# Fitting a nanobody to a Flavobacterium sigma factor sensor

A helical protein surface that mixes oily and charged side chains poses an awkward chemical problem. A binder has to cover the methionine, alanine and aromatic groups closely enough to exclude water, while leaving nearby arginines and glutamates either solvated or paired. Here that surface belonged to the sensor of an ECF-type sigma factor from Flavobacterium, and the binder was a nanobody of 114 residues.

Target sequence: MKKLLLTLLICASSISFAQEGREGGRIDAMRIAFITERLELTPAEAEKFWPVYNAYRSREKEIRKSKYMTVRGINNANLTEKEAATALAEIEKGETDLHENRRGFISKLKQIIPALKILKLKKAEDDFNRQLLKRYRNNKD

Starting nanobody: QVQLQESGGGLVQAGGSLRLSCAASGSVVSDNVVGWYRQAPGKQREFVAISHGSRALYAGSVKGRFTISRDNAKNTVYLQMNSLEPEDTAVYYCNVFVGRVFYWGQGTQVTVSA

Co-folded model of the target and the binder:
Amino acid sequence: MKKLLLTLLICASSISFAQEGREGGRIDAMRIAFITERLELTPAEAEKFWPVYNAYRSREKEIRKSKYMTVRGINNANLTEKEAATALAEIEKGETDLHENRRGFISKLKQIIPALKILKLKKAEDDFNRQLLKRYRNNKD
Amino acid sequence: QVQLQESGGGLVQAGGSLRLSCAASGSVVSDNVVGWYRQAPGKQREFVAISHGSRALYAGSVKGRFTISRDNAKNTVYLQMNSLEPEDTAVYYCNVFVGRVFYWGQGTQVTVSA
């Protein structure tokens, strides 16, 4: 009983710390503030939205990294026709996985925030990324 | 509970400069995202600048002319606005983002005459 309660408390604290730590990076913190404001998320909505969004982004990054490594391997090797067919299938699966990840994410969001706010999300993401890209270009100059 | 107070707004001619200040109640500026937003009559509130630590992002319409900064010891956020244009006319709001909650100031009017 005591050991189980302590384990549950440690797990809950670890989940809370991990969630705060992932959201605490400087670029991530600014993204969270920017999107929260743009979508006009209430505190209750934001509490449910951000864990779902962060999980979606983490999986998206994993899929894109895998696709990148496959494409990089093609460019650095003389492939047999069989190896090329395998690489092509991996790239195609990557595209399917990205689509399904986004679809599952939108499905979850429909249970958390109004559809009108979901429609604003893509533009909010694009706008934030556009401002980040402009900053990097000017810092090079 | 964070309270914010903006100051430094006013009337200025085009090409002029203003420096807005935002004093926060409590030590919230150093560790949190801070920002400036503005709302012109009949328009939606728009992003002007946000900052976290040493990093800052600006709206394209103000980049190179406006600078967000902070004094952590005074728990104060600043917006230096240079080369002001009539389209910069708006009520300017500061905020701080703490625990997924925005705390907003009351706003300060900036009016840029031609």

All structures and effects on binding described here came from computer prediction, with no laboratory measurement. Residues are numbered sequentially along each chain, without an antibody numbering scheme.

In the starting model, the binder's CDR1 and CDR2 loops gathered around the target's M30, with CDR2 also reaching R26 and R135. CDR3 lay along the target's I32, A33 and T36 and extended toward W50, while framework residues met the target's F34 and E37. Each mutant was built from the running best and compared with it.

## 1. Position 54

When S to D at position 54 was introduced into the starting design, predicted binding improved. In CDR2, the serine had only grazed the target's R26 and R135, whereas the aspartate formed a salt bridge with R26. The binder's neighboring R55 lost its packing against the target's R135. A negative charge plausibly suited this arginine-rich corner, although that need not have depended on one particular bridge. The mutant became the running best.

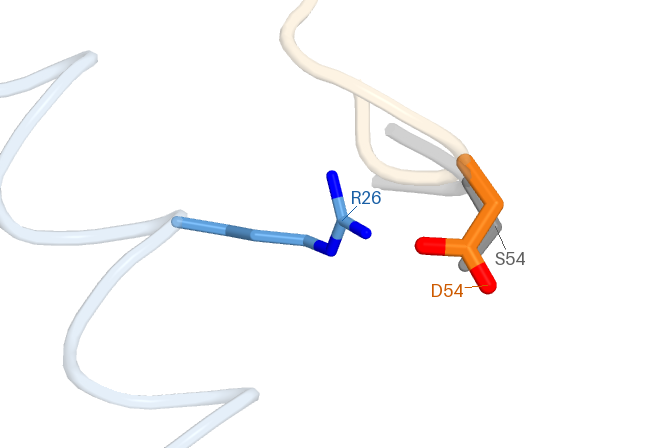
S to D at position 54 near the target's R26, with the old side chain in gray, the new one in orange and target residues in blue. These views use one predicted model apiece and draw its polar contacts as dashes; the text goes by what most predictions agree on, which may be fewer bonds.

## 2. Positions 58 and 59

With Y to I at position 58 and A to G at position 59, computed binding stayed put. Both CDR2 positions only brushed the target's Q131, before and after, so shrinking them probably removed little that mattered. Elsewhere, the binder's R100 traded contact with the target's A46 for I32. Neither swap was kept.

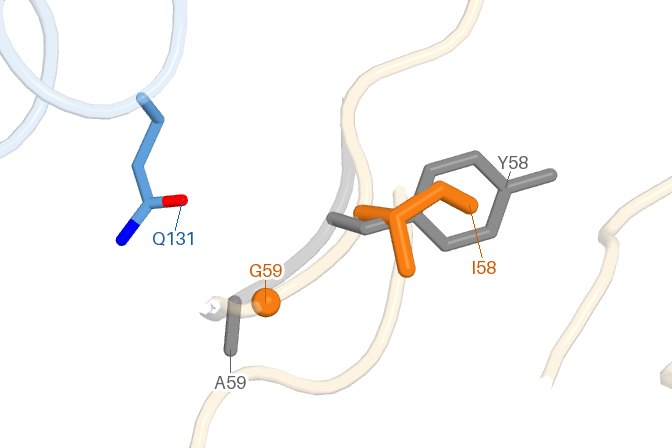
Y to I at position 58 and A to G at position 59, with the target's Q131.

## 3. Positions 54 and 102

I'd call D to I at position 54 with F to Y at position 102 a heavy loser for predicted binding. The mutant could not be placed reliably on the target, so there were no new contacts to read. Isoleucine removed the charge that had paired with the target's R26. Tyrosine added a hydroxyl to a CDR3 ring that had rested on the target's A33, T36 and E37. Either could have been responsible, and both were discarded.

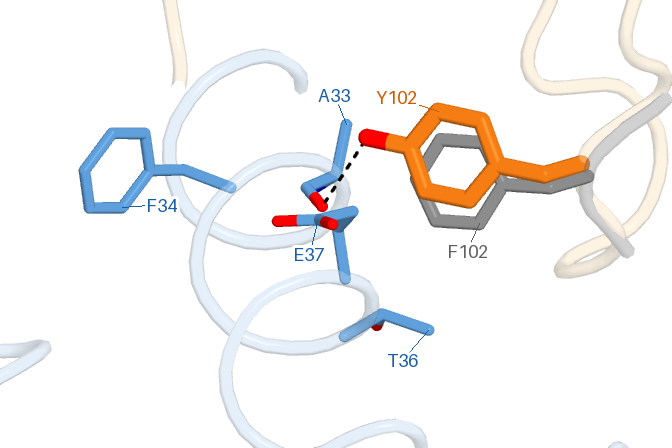
F to Y at position 102, with the target's A33, F34, T36 and E37.

## 4. Position 100

Carrying R to Y at position 100, the binder was expected to attach more firmly. The CDR3 arginine had lain against the target's A46 and W50. Tyrosine kept those partners and added I32 and E47. A broad, rigid ring probably covered this largely nonpolar patch better than a flexible charged chain. The swap joined D54 in the running best.

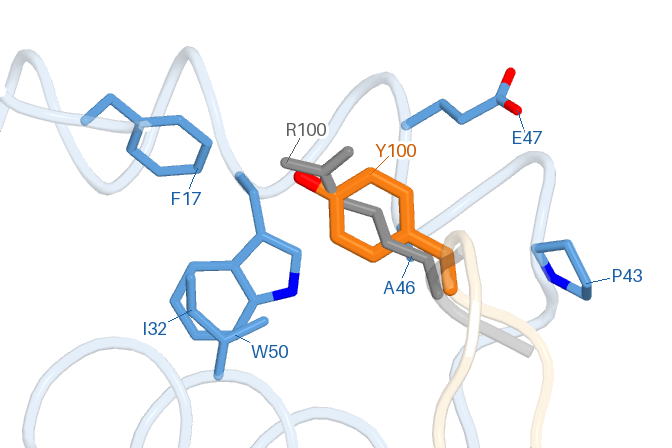
R to Y at position 100, with the target's I32, P43, A46, E47 and W50.

## 5. Positions 50 and 100

In this model, I to K at position 50 with Y to G at position 100 appeared to leave the binder far worse at binding. No dependable arrangement of the complex emerged. The binder's I50 had touched the target's M30 and F34, an oily setting ill suited to lysine. Glycine, meanwhile, removed the whole ring that had covered the patch around the target's W50. The blame could not be divided, and neither swap was retained.

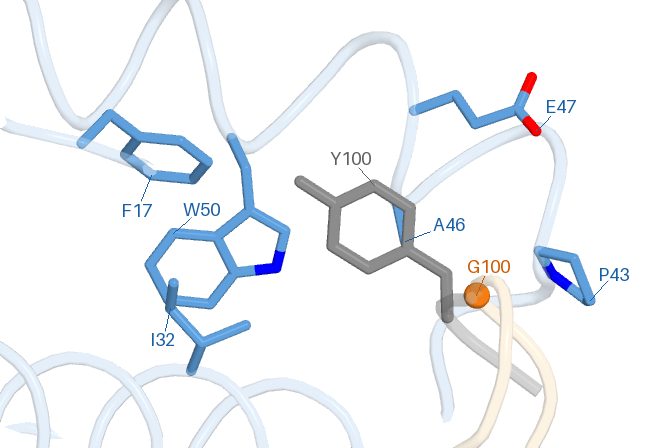
Y to G at position 100, laid onto the earlier design's pose, with the target's I32, A46, E47 and W50.

## 6. Position 98

With V to I at position 98, affinity was estimated to be close to that of the running best. Neither side chain at this CDR3 position made lasting contact with the target, so the extra carbon apparently had nothing to grip. The binder's framework residue K63 lost a contact with the target's N138, at no evident cost. Valine stayed.

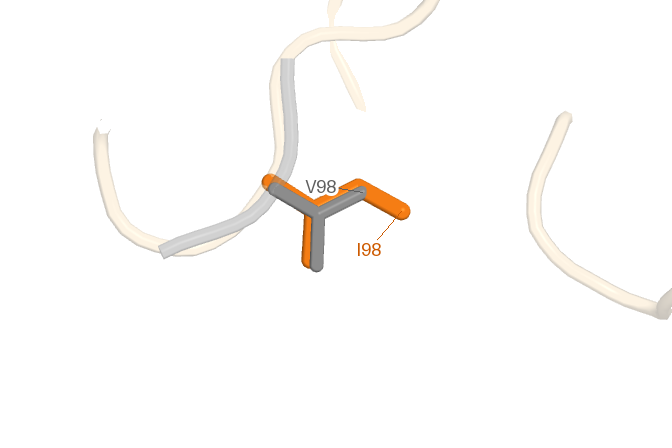
V to I at position 98, with no target residue close enough to be drawn.

## 7. Position 97

When F to W at position 97 was introduced, predicted binding weakened sharply, and the model no longer settled on a trustworthy complex. This CDR3 phenylalanine had sat against the target's I32, A33 and T36. Tryptophan is also aromatic, but it is larger and carries a polar NH. The likely lesson was that this spot tolerated little change in ring size or shape. The running best kept F97.

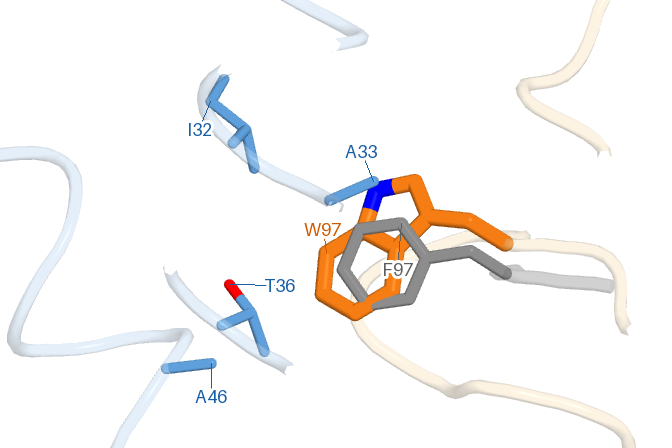
F to W at position 97, with the target's I32, A33, T36 and A46.

## 8. Position 54

With D to E at position 54, modelled binding held roughly level. The longer glutamate lost the salt bridge and only skimmed the target's R26. Since that cost nothing obvious, negative charge in the neighborhood may have mattered more than exact pairing geometry. Aspartate was retained.

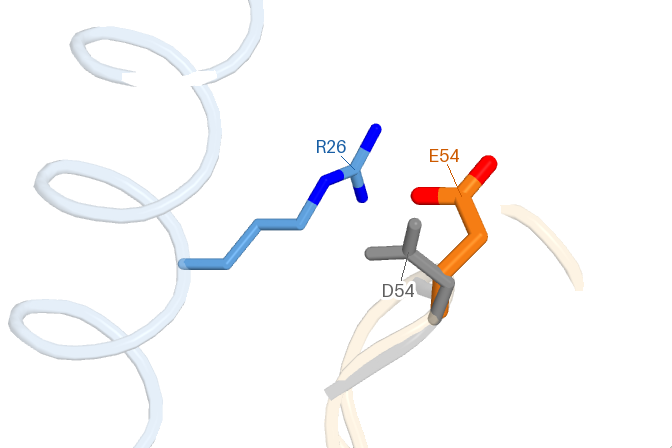
D to E at position 54, with the target's R26.

## 9. Positions 55 and 99

I'd call R to P at position 55 with G to R at position 99 a winner for predicted binding. The CDR2 arginine had touched the target's R26 and formed a salt bridge with E23, but it also sat near the like charge of R135. Proline lay against the target's R26 and M30 instead. The binder's L57 gained contact with the target's Q131, and the bridge from the binder's D54 to R26 disappeared.

Relieving repulsion and stiffening the loop could explain the gain. Position 99 in CDR3 had no persistent target contact with either residue, yet an indirect contribution could not be excluded. Both swaps entered the running best.

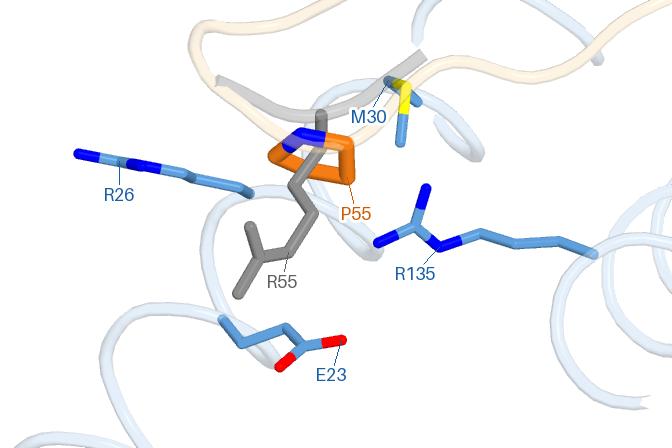
R to P at position 55, with the target's E23, R26, M30 and R135.

## 10. Positions 58 and 102

Carrying Y to H at position 58 and F to E at position 102, the binder was predicted to attach far less firmly, and its placement became uncertain. The binder's Y58 had been marginal, just reaching the target's Q131, whereas F102 had covered the target's A33, T36 and E37. Replacing that ring with an acid beside another acid was the likelier culprit, though it was not tested alone. Both swaps were dropped.

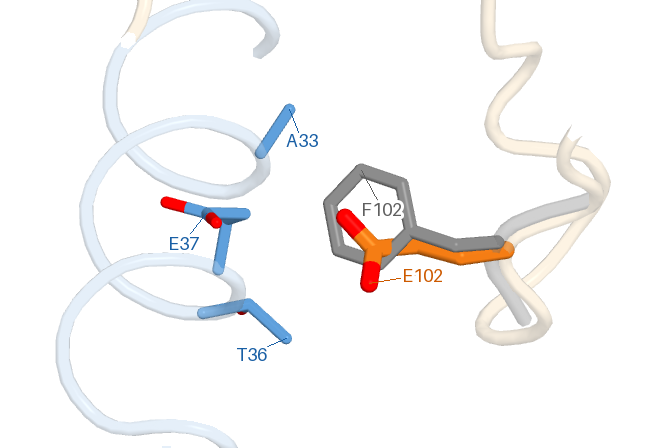
F to E at position 102, laid onto the earlier design's pose, with the target's A33, T36 and E37.

## 11. Position 52

In this model, H to Y at position 52 appeared to leave the binder no better or worse at binding. Both CDR2 rings rested on the target's R26, A29 and M30, suggesting that either could supply the flat surface needed there. The binder's K63 also picked up contact with the target's K134. Histidine stayed.

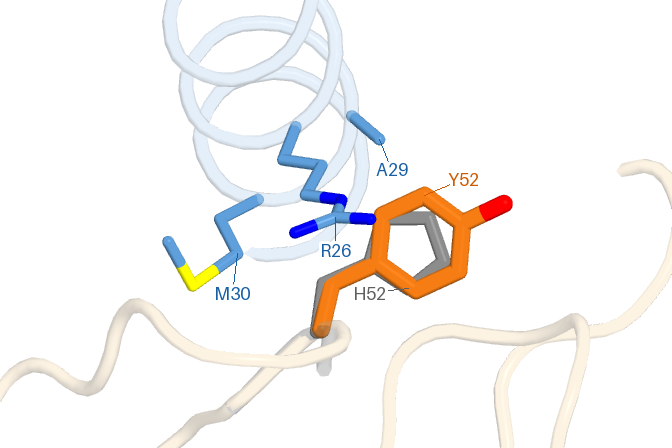
H to Y at position 52, with the target's R26, A29 and M30.

## 12. Positions 55 and 97

With P to V at position 55 and F to Y at position 97, affinity was estimated to be lower than that of the running best. Valine kept proline's partners on the target and added R135. Tyrosine kept phenylalanine's and hydrogen bonded to the target's T36, while the binder's D54 regained its bridge to R26.

However, the binder's L57 lost the target's Q131, and its Y100 lost the target's I32. The new polar contacts may not have repaid the disturbed packing. Neither swap could be blamed alone, and neither was kept.

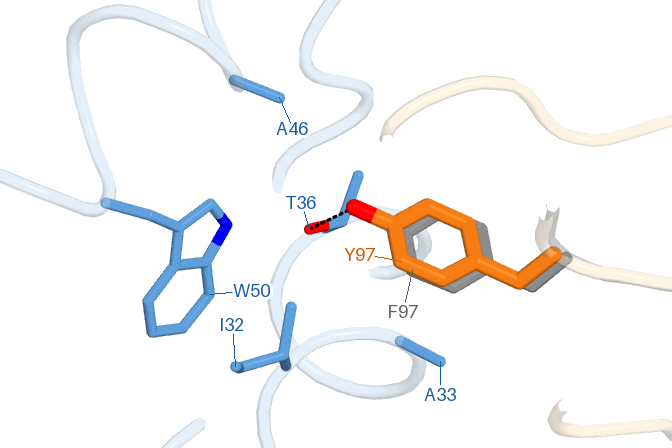
F to Y at position 97, with the target's I32, A33, T36, A46 and W50.

## 13. Position 33

When V to M at position 33 was introduced, computed binding weakened greatly. This CDR1 residue touched the target's A29, M30 and A33 in both forms, but its neighbors shifted. The binder's H52 lost the target's M30, and its P55 traded the target's R26 for R135. The longer side chain may have upset a close fit, although the contacts hardly explained so large a drop. Valine remained.

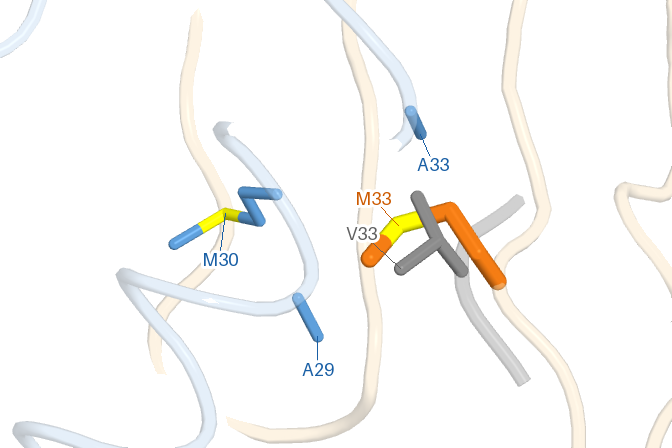
V to M at position 33, with the target's A29, M30 and A33.

## 14. Position 56

With A to Q at position 56, predicted binding stayed about where it was. Either residue made only glancing contact with the target's R135. Around it, CDR2 rearranged: D54 gained a backbone hydrogen bond to the target's R26, P55 moved from R26 to R135, and H52 and L57 lost the target's M30 and Q131, respectively. Several of these shifts had also appeared in mutants 12 and 13, so they alone were a poor guide to outcome. The swap was not kept.

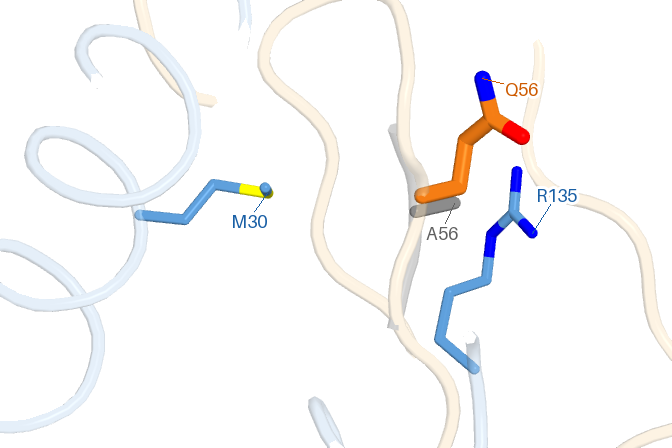
A to Q at position 56, with the target's M30 and R135.

## 15. Positions 97 and 100

I'd call F to Y at position 97 with Y to K at position 100 a major loser for modelled binding. The binder's Y97 held the target's I32 and A33 but lost T36. Its K100 gave up the target's I32, A46, E47 and W50 and merely brushed P43. In CDR2, P55 shifted from the target's R26 to R135, and D54 gained polar contacts with both, without rescuing the mutant. Uncovering the W50 patch probably hurt, though the share of each swap was unknown. Both were rejected.

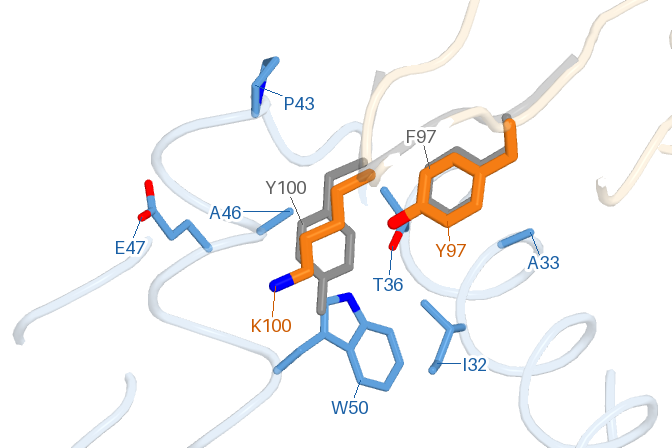
Y to K at position 100 and F to Y at position 97, with the target's I32, A33, T36, P43, A46, E47 and W50.

## 16. Positions 33 and 51

Carrying V to E at position 33 and S to G at position 51, the binder was expected to attach less firmly. Glutamate met the same target residues as valine, A29, M30 and A33, which offered its charge no partner. Position 51 in CDR2 stayed at the fringe of the target's M30. The binder's H52 lost the target's A29 and M30, while its D54 gained a salt bridge to R135. A longer side chain at 33 may again have disturbed the fit, but the glycine could also have contributed. Neither swap was kept.

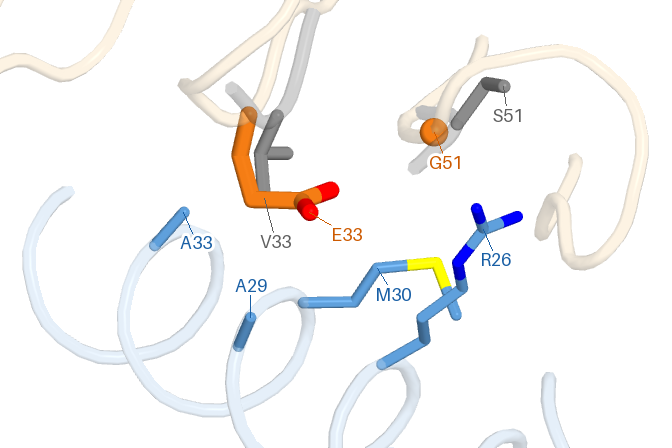
V to E at position 33 and S to G at position 51, with the target's R26, A29, M30 and A33.

## 17. Position 54

In this model, D to E at position 54, now next to P55, appeared to leave binding no better or worse. Aspartate had only skimmed the target's R26, and glutamate lightly touched R26 and R135. The binder's framework residue F47 lost contact with the target's Q131. As before, the two acids seemed interchangeable, and aspartate stayed.

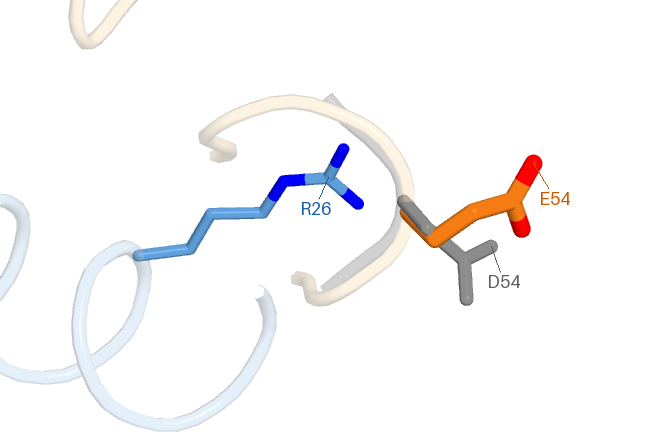
D to E at position 54, with the target's R26.

## What the predictions favored

The best design overall was mutant 9, carrying S to D at position 54, R to P at position 55, G to R at position 99 and R to Y at position 100. Its predicted binding was far better than that of the start, and its interface was modelled with confidence.

Final nanobody: QVQLQESGGGLVQAGGSLRLSCAASGSVVSDNVVGWYRQAPGKQREFVAISHGDPALYAGSVKGRFTISRDNAKNTVYLQMNSLEPEDTAVYYCNVFVRYVFYWGQGTQVTVSA

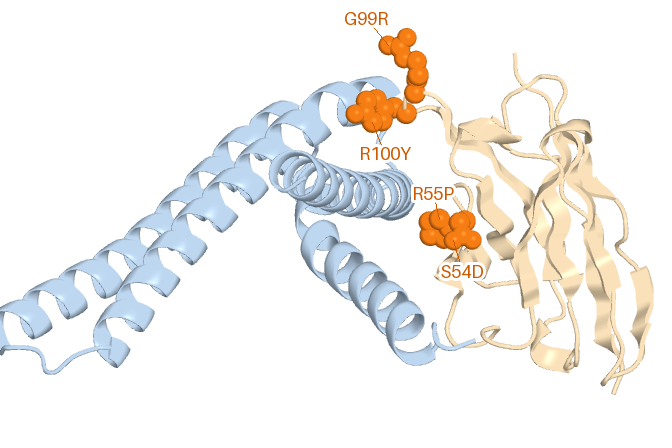
The whole final complex, with the target in pale blue, the binder in pale orange and the side chains that differ from the start as orange spheres.

The predictions favored a closely fitted, largely nonpolar interface. In CDR3, that meant phenylalanine at 97 against the target's I32, A33 and T36, and tyrosine at 100 across the target's I32, A46, E47 and W50. The binder's F102 covered the target's A33, T36 and E37, although it was only ever changed alongside another residue.

Around the target's M30, the favored binder had a compact valine at 33, hydrophobic I50 and L57, and a histidine or tyrosine ring at 52. Near the target's R26 and R135, either acid served at 54, and proline at 55 was favored in company with arginine at 99. The binder's framework residues Y37, R45 and W104 met the target's E37, and its F47 met F34, but these, like L57, were never varied. The swaps tried at 56, 59 and 98, and isoleucine at 58, made little difference.

The clearest things to avoid, according to the predictions, were tryptophan at 97 and methionine at 33. Paired swaps also argued against tyrosine at 97, losing the ring at 100, and placing charges at 33, 50 or 102, where the target appeared to want snug nonpolar cover more than extra hydrogen bonds or salt bridges.